# Designing a minibinder against a PIN family toxin

The target is a putative toxin-antitoxin system toxin component of the PIN family, from Actinomycetota.

Target sequence: MISAVLDTNTTVSGVGWGGTPGALLDATLAGHCEIVTSPALLDELRRVLSYPKLQAVIGDADELIELLALAAVVVAPTETVELARDPDDDRLIEAALGANADVIVTGDQDLLSLGHIDEIQVLTPREFLEALRPDS

Starting binder: PKRYLKFFALRLFVRNFLSRDGEDSFEEAFAELKEFLRENGAEFDEEELRRMARNLVRKIRRKRQ

All structures and binding changes here are computed predictions, not laboratory measurements.

## 1. Binder position 4

Would mutating Tyr4 to Val improve the starting design's predicted binding? Yes, an improvement, and Val4 is carried forward. In the binder's first helix, tyrosine lay against target Val15 and Gly18 and hydrogen-bonded to Asp26. Valine instead meets target Ile58, while binder Leu10 gains contact with target Leu67. A smaller nonpolar side chain may let the helix settle better.

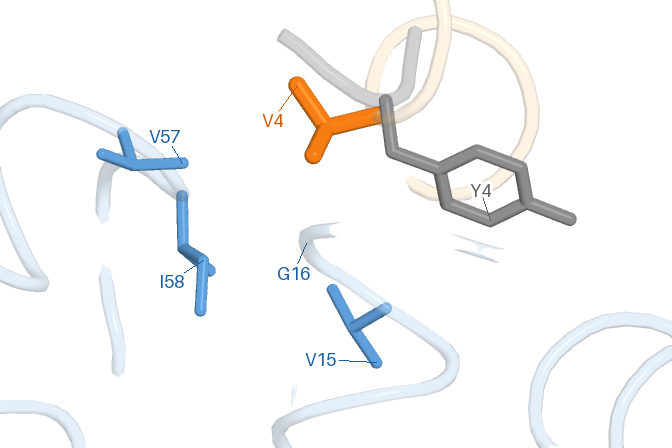
Tyr4 to Val near target Val15 and Ile58, with the old binder overlaid on the new pose (old side chain gray, new orange, target residues blue). Throughout, dashed lines are the polar contacts of just the one model drawn; only those that persist from model to model count as bonds in the text.

## 2. Binder positions 1, 7 and 8

True or false: with Pro1 to Ile, Phe7 to Ile and Phe8 to Trp, the binder is predicted to outperform the best design so far. False, it would fall far behind. Ile1 makes no lasting contact, Ile7 no longer reaches target Leu29, and Trp8 loses target Ile58 and Leu64. Poorer nonpolar packing is a plausible cause, though no single mutation can be blamed.

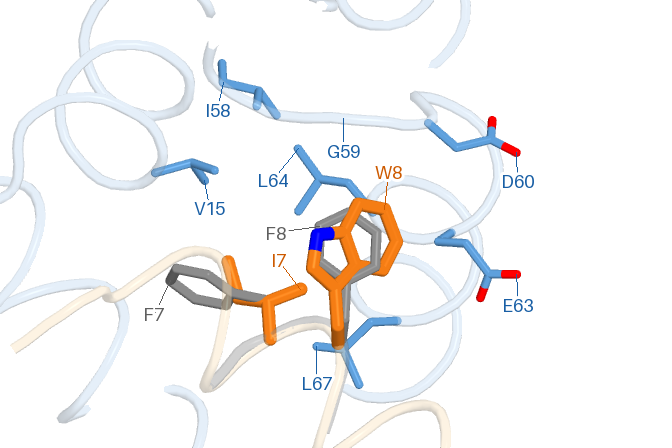
Phe7 to Ile and Phe8 to Trp near target Val15, Ile58, Leu64 and Leu67.

## 3. Binder position 11

In short, what is the expected effect of Arg11 to Met? It is expected to diminish binding. Arginine formed salt bridges with target Glu63 and Glu66. Methionine still touches Glu66 and Leu67 but has no charge, which probably leaves this acidic patch short of a positive partner.

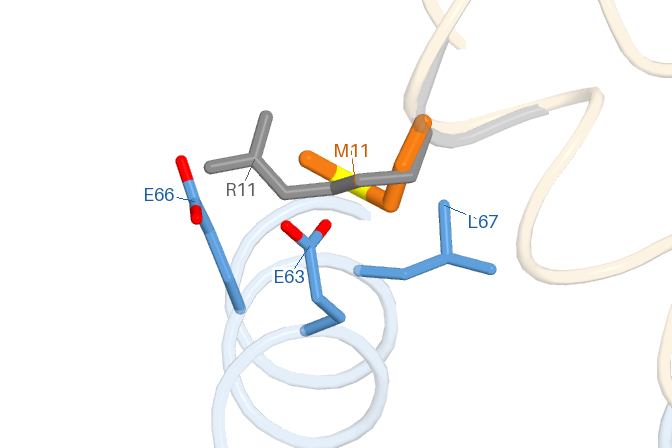
Arg11 to Met beside target Glu63, Glu66 and Leu67.

## 4. Binder position 4

After Val4 to Ala, is the binder predicted to bind more or less avidly? Apparently neither, so Val4 stays. Alanine still touches target Ile58, suggesting that a very small nonpolar group is enough here.

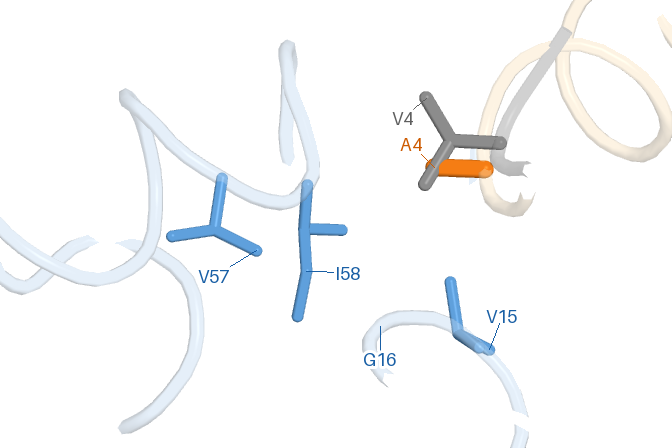
Val4 to Ala near target Val15 and Ile58.

## 5. Binder position 4

Would swapping Val4 to Asn improve predicted binding? No, a setback. Asparagine leaves target Ile58 and hydrogen-bonds to the backbone at Gly14 and Gly16, while binder Arg3 loses its own bond to Gly14. The new polar contacts seem not to repay the lost nonpolar one.

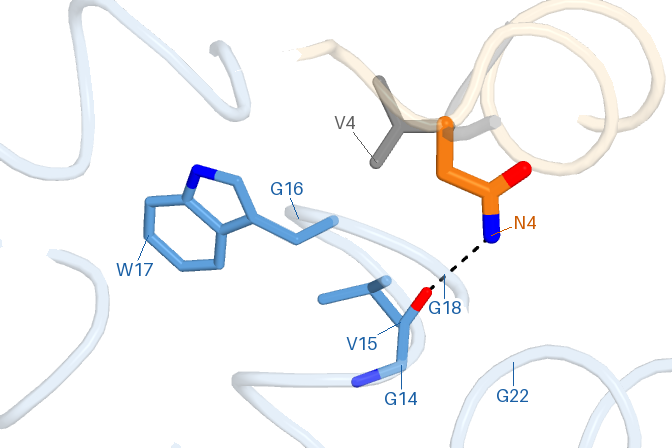
Val4 to Asn near target Gly14, Gly16 and Gly18, with the old binder overlaid on the new pose.

## 6. Binder positions 4, 8 and 11

True or false: Val4 to Pro, Phe8 to Glu and Arg11 to Gln would together raise predicted affinity. False, they would lower it. Pro4 shifts from target Ile58 to Val15 and Gly16, and Glu8 loses phenylalanine's contacts. Gln11 trades its salt bridges for a hydrogen bond to the backbone of target Glu63. Making the binder more negative beside acidic residues may contribute.

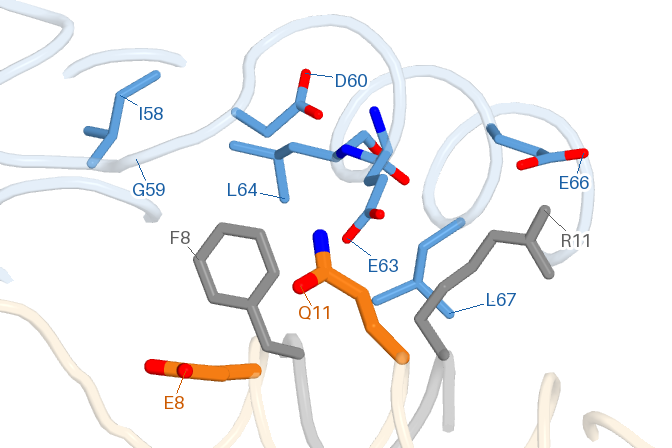
Phe8 to Glu and Arg11 to Gln near target Asp60, Glu63 and Glu66.

## 7. Binder positions 8, 10 and 56

What should we expect from Phe8 to Ile, Leu10 to Phe and Leu56 to Tyr? Predicted binding drops sharply, and the binder's placement becomes uncertain. Both leucines touched target Leu67, and Leu56, in the third helix, also met Leu70 and Ala71. Aromatic rings may crowd this patch, but no reliable contacts confirm it.

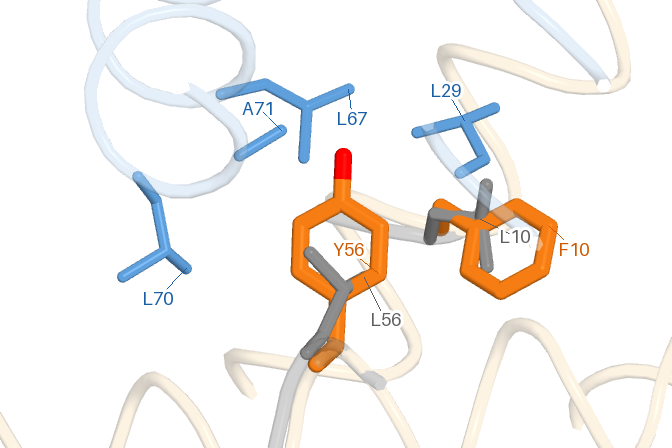
Leu10 to Phe and Leu56 to Tyr near target Leu29, Leu67, Leu70 and Ala71.

## 8. Binder position 3

Does Arg3 to Lys make the modelled binding more or less avid? It looks unchanged, and Arg3 stays. Lysine gives up the hydrogen bond to target Gly14 and rests against Trp17 and Gly18, so that bond appears dispensable.

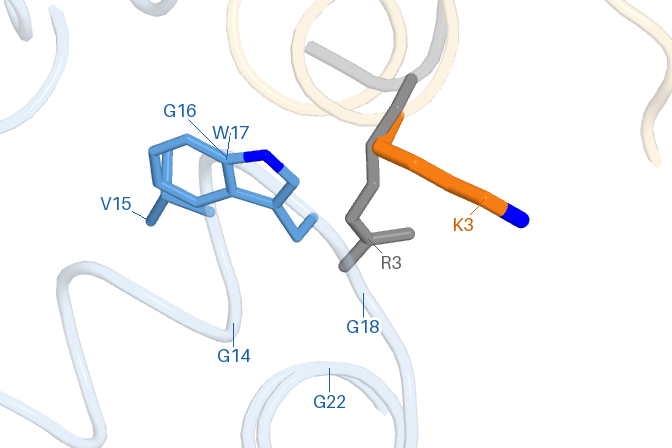
Arg3 to Lys near target Gly14, Trp17 and Gly18.

## 9. Binder positions 3, 7 and 23

Would Arg3 to Gln, Phe7 to Met and Glu23 to Pro improve on the best design so far? Yes, predicted binding improves, and all three are kept. Gln3 leaves target Gly14, touches Val15 and hydrogen-bonds to Asp26. Met7 exchanges target Leu29 for Leu68 while keeping Val15, Leu64 and Leu67; its flexible chain may fit well among them. Pro23 sits in a loop off the interface. The credit cannot be divided.

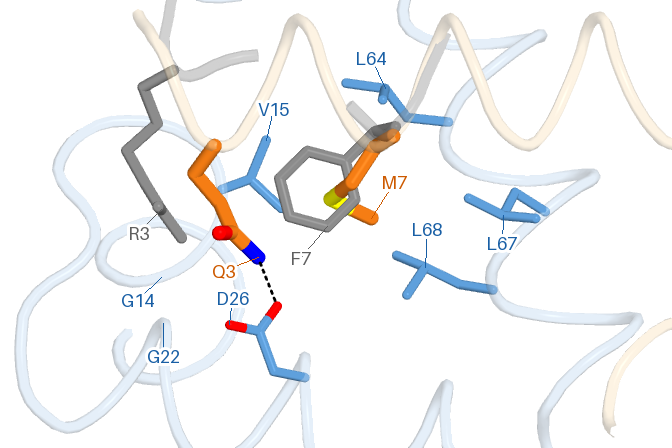
Arg3 to Gln and Phe7 to Met near target Val15, Asp26, Leu64, Leu67 and Leu68.

## 10. Binder positions 8, 11 and 56

True or false: a variant with Phe8 to Tyr, Arg11 to Lys and Leu56 to Ile is predicted to outperform the best design so far. False, it would underperform. Tyr8 adds hydrogen bonds to the backbone of target Ile58 and Asp60, and Lys11 preserves the salt bridges. Ile56, however, only grazes target Leu67 and Leu70, making it the likeliest suspect. Isoleucine branches closer to the backbone than leucine and may fit less well.

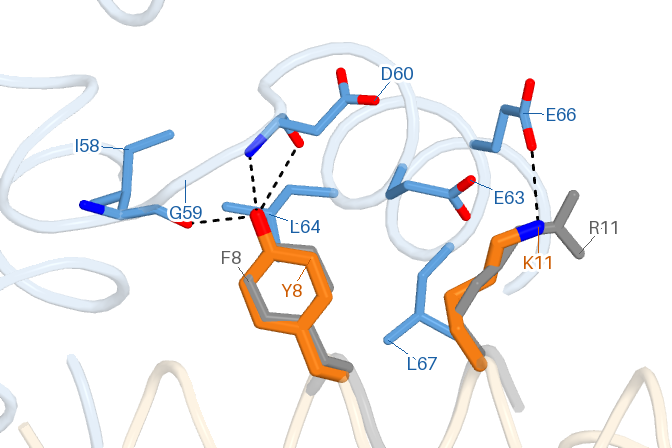
Phe8 to Tyr and Arg11 to Lys near target Ile58, Asp60, Glu63 and Glu66.

## 11. Binder positions 6, 52 and 56

What is the expected effect of Lys6 to Thr, Met52 to Asn and Leu56 to His? Binding is expected to diminish greatly, with no dependable pose. Lys6 formed a salt bridge with target Asp26, Met52 covered Leu29 and Ala30, and Leu56 lay against Leu67 and Leu70. Removing that charge while making both nonpolar positions polar probably costs too much.

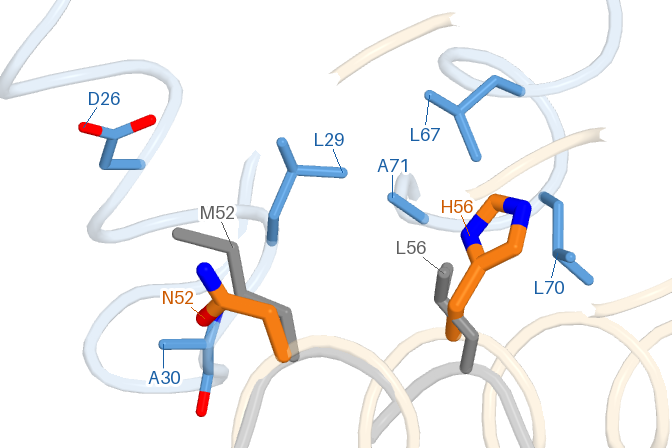
Met52 to Asn and Leu56 to His near target Leu29, Ala30, Leu67 and Leu70, with the variant overlaid on the earlier pose.

## 12. Binder position 63

After Lys63 to Arg, is binding predicted to be more or less avid? Apparently neither, so Lys63 stays. Both long, positive side chains lie against target Leu70, and both residues hydrogen-bond to the backbone of Ala69.

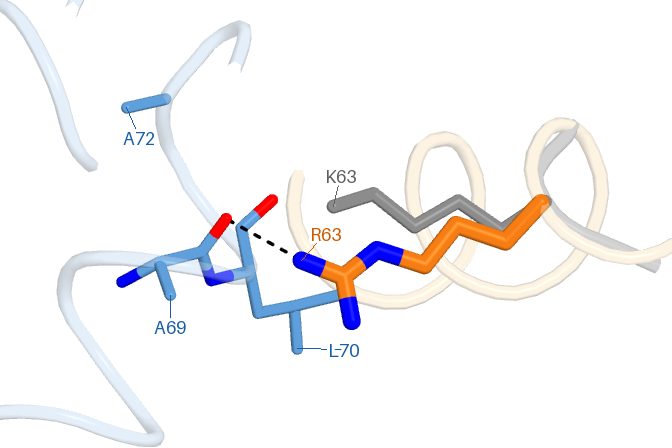
Lys63 to Arg beside target Ala69, Leu70 and Ala72.

## 13. Binder position 57

Would mutating binder Val57 to Ala improve predicted binding? No, a setback. Neither residue holds a contact with the target, so the cause is unclear. Far along the chain, Gln3 loses its bond to target Asp26 and Val4 loses Val15 and Leu64. Perhaps valine helps position the binder's helices.

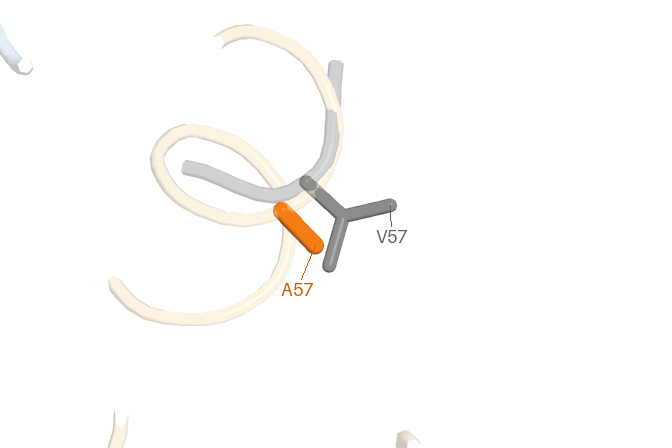
Binder Val57 to Ala, with no target residue close enough to draw.

## 14. Binder position 52

True or false: Met52 to Arg is predicted to strengthen binding. False, it would weaken it greatly and leave the pose in doubt. Methionine rested on target Asp26, Leu29 and Ala30. Despite the nearby aspartate, a large charged group seems ill suited to this mostly nonpolar spot.

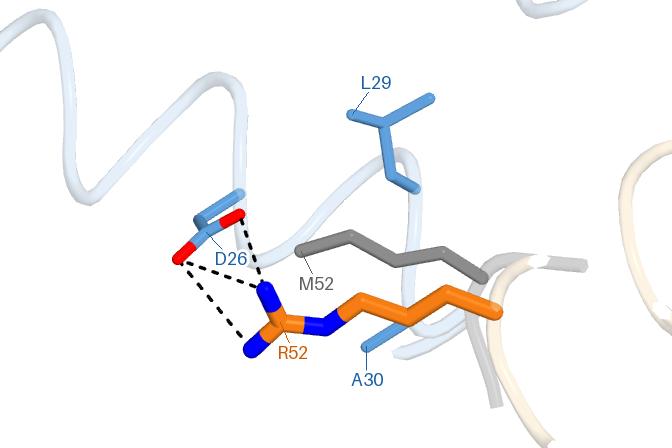
Met52 to Arg near target Asp26, Leu29 and Ala30.

## 15. Binder positions 1, 8 and 11

What is the expected effect of Pro1 to Ser, Phe8 to Arg and Arg11 to Met? They are expected to enhance binding, and all are carried forward. Ser1 gains a hydrogen bond to the backbone of target Gly16. Arg8 keeps phenylalanine's contact with target Leu64, bonds to the backbone of Ile58 and Asp60, and forms a salt bridge with Glu63. Met11 lies along target Glu63, Glu66 and Leu67. It hurt on its own in design 3, so Arg8 may now supply the missing charge, though neither Arg8 nor Ser1 is tested alone.

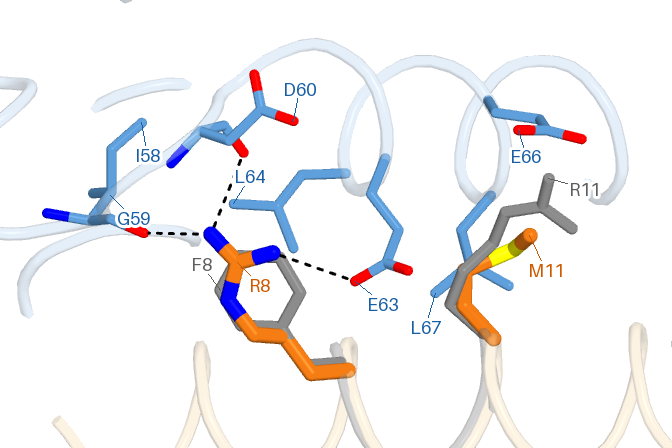
Phe8 to Arg and Arg11 to Met near target Ile58, Asp60, Glu63 and Leu67.

## 16. Binder positions 2, 44 and 63

After Lys2 to Glu, Phe44 to Arg and Lys63 to Arg, does the binder bind more or less avidly? Less avidly, the prediction suggests. Arg63 keeps lysine's contacts and made little difference in design 12. Suspicion falls on positions 2 and 44, although neither holds a target contact. They may act indirectly, since Arg8 loses its salt bridge with target Glu63.

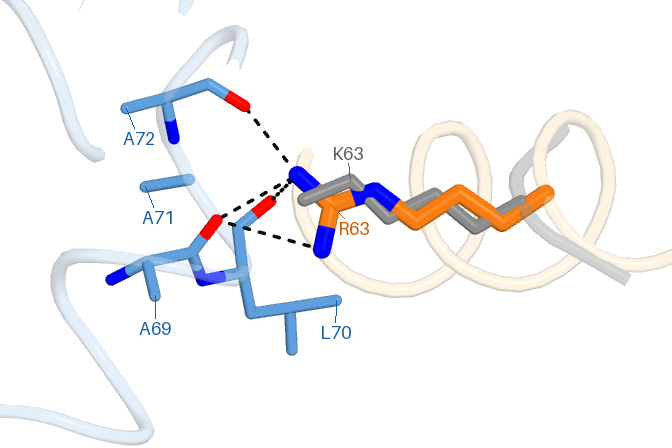
Lys63 to Arg beside target Ala69, Leu70 and Ala72.

## 17. Binder positions 6, 51 and 56

Would Lys6 to Gln, Arg51 to Gln and Leu56 to Ile improve predicted binding? No, a major setback. Gln6 reduces the salt bridge with target Asp26 to a hydrogen bond, and Ile56 again only brushes target Leu67 and Leu70. These losses probably outweigh Gln51's new bond to the backbone of target Ala30.

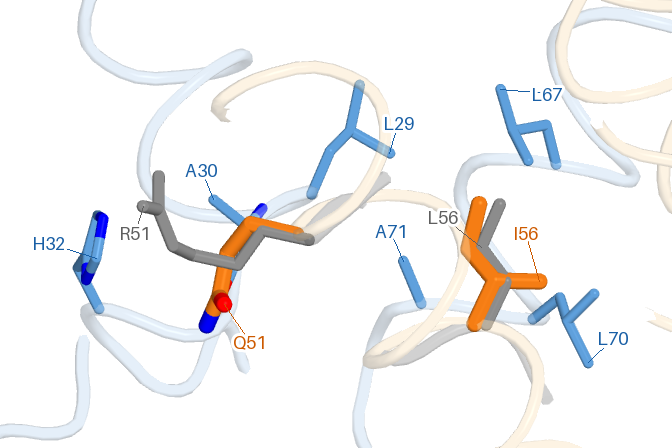
Arg51 to Gln and Leu56 to Ile near target Ala30, Leu67 and Leu70.

## 18. Binder positions 28, 44 and 63

True or false: with Glu28 to Asp, Phe44 to Arg and Lys63 to Arg, the binder is predicted to outperform the best design so far. False, it would do far worse, with no trustworthy pose. Glu28, in the second helix, and Phe44, in a loop, had no lasting target contacts, and Arg63 was tolerated alone. The contacts offer no explanation, though the binder's own fold may be disturbed.

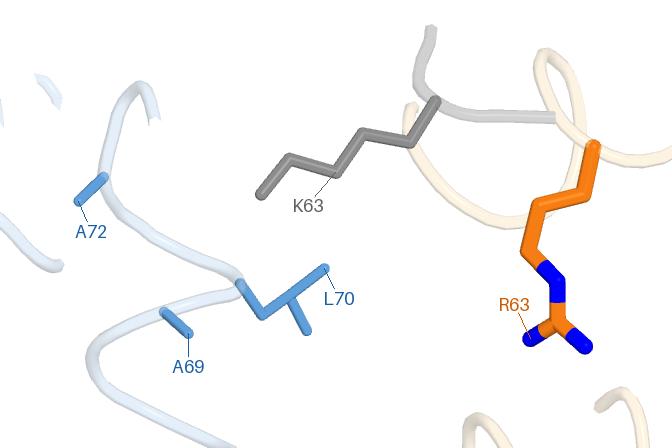
Lys63 to Arg near target Ala69, Leu70 and Ala72, with the variant overlaid on the earlier pose.

## What does this target want from a binder?

Design 15 is the best overall, with a confidently modelled interface and far better predicted binding than the start. It carries Ser1, Gln3, Val4, Met7, Arg8, Met11 and Pro23.

Final binder: SKQVLKMRALMLFVRNFLSRDGPDSFEEAFAELKEFLRENGAEFDEEELRRMARNLVRKIRRKRQ

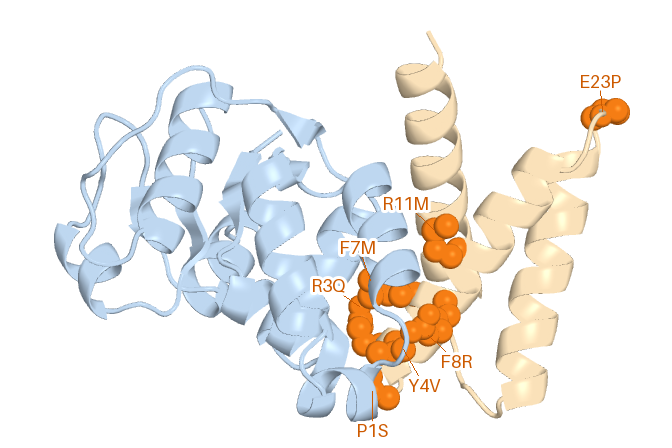
The final complex, with the target pale blue, the binder pale orange and side chains that differ from the start as orange spheres.

The predictions favor nonpolar side chains from the first and third helices over the target's hydrophobic surface. A small one suits binder position 4, beside target Val15 and Ile58. Met7, Leu10 and Met11 gather around target Leu67, Met52 covers Leu29 and Ala30, and Leu56 and Ile60 meet Leu70.

Around this core, they favor a positive charge at binder position 8 or 11 facing target Glu63, and Lys6 and Gln3 facing Asp26. Binder Asn55 and either lysine or arginine at position 63 add hydrogen bonds to the target's backbone.

They disfavor tyrosine or asparagine at binder position 4, arginine at 52 and alanine at 57. Every design that replaces Lys6, Phe44 or Leu56 also fares worse, though always alongside other mutations. Even residues that never touch the target appear to matter.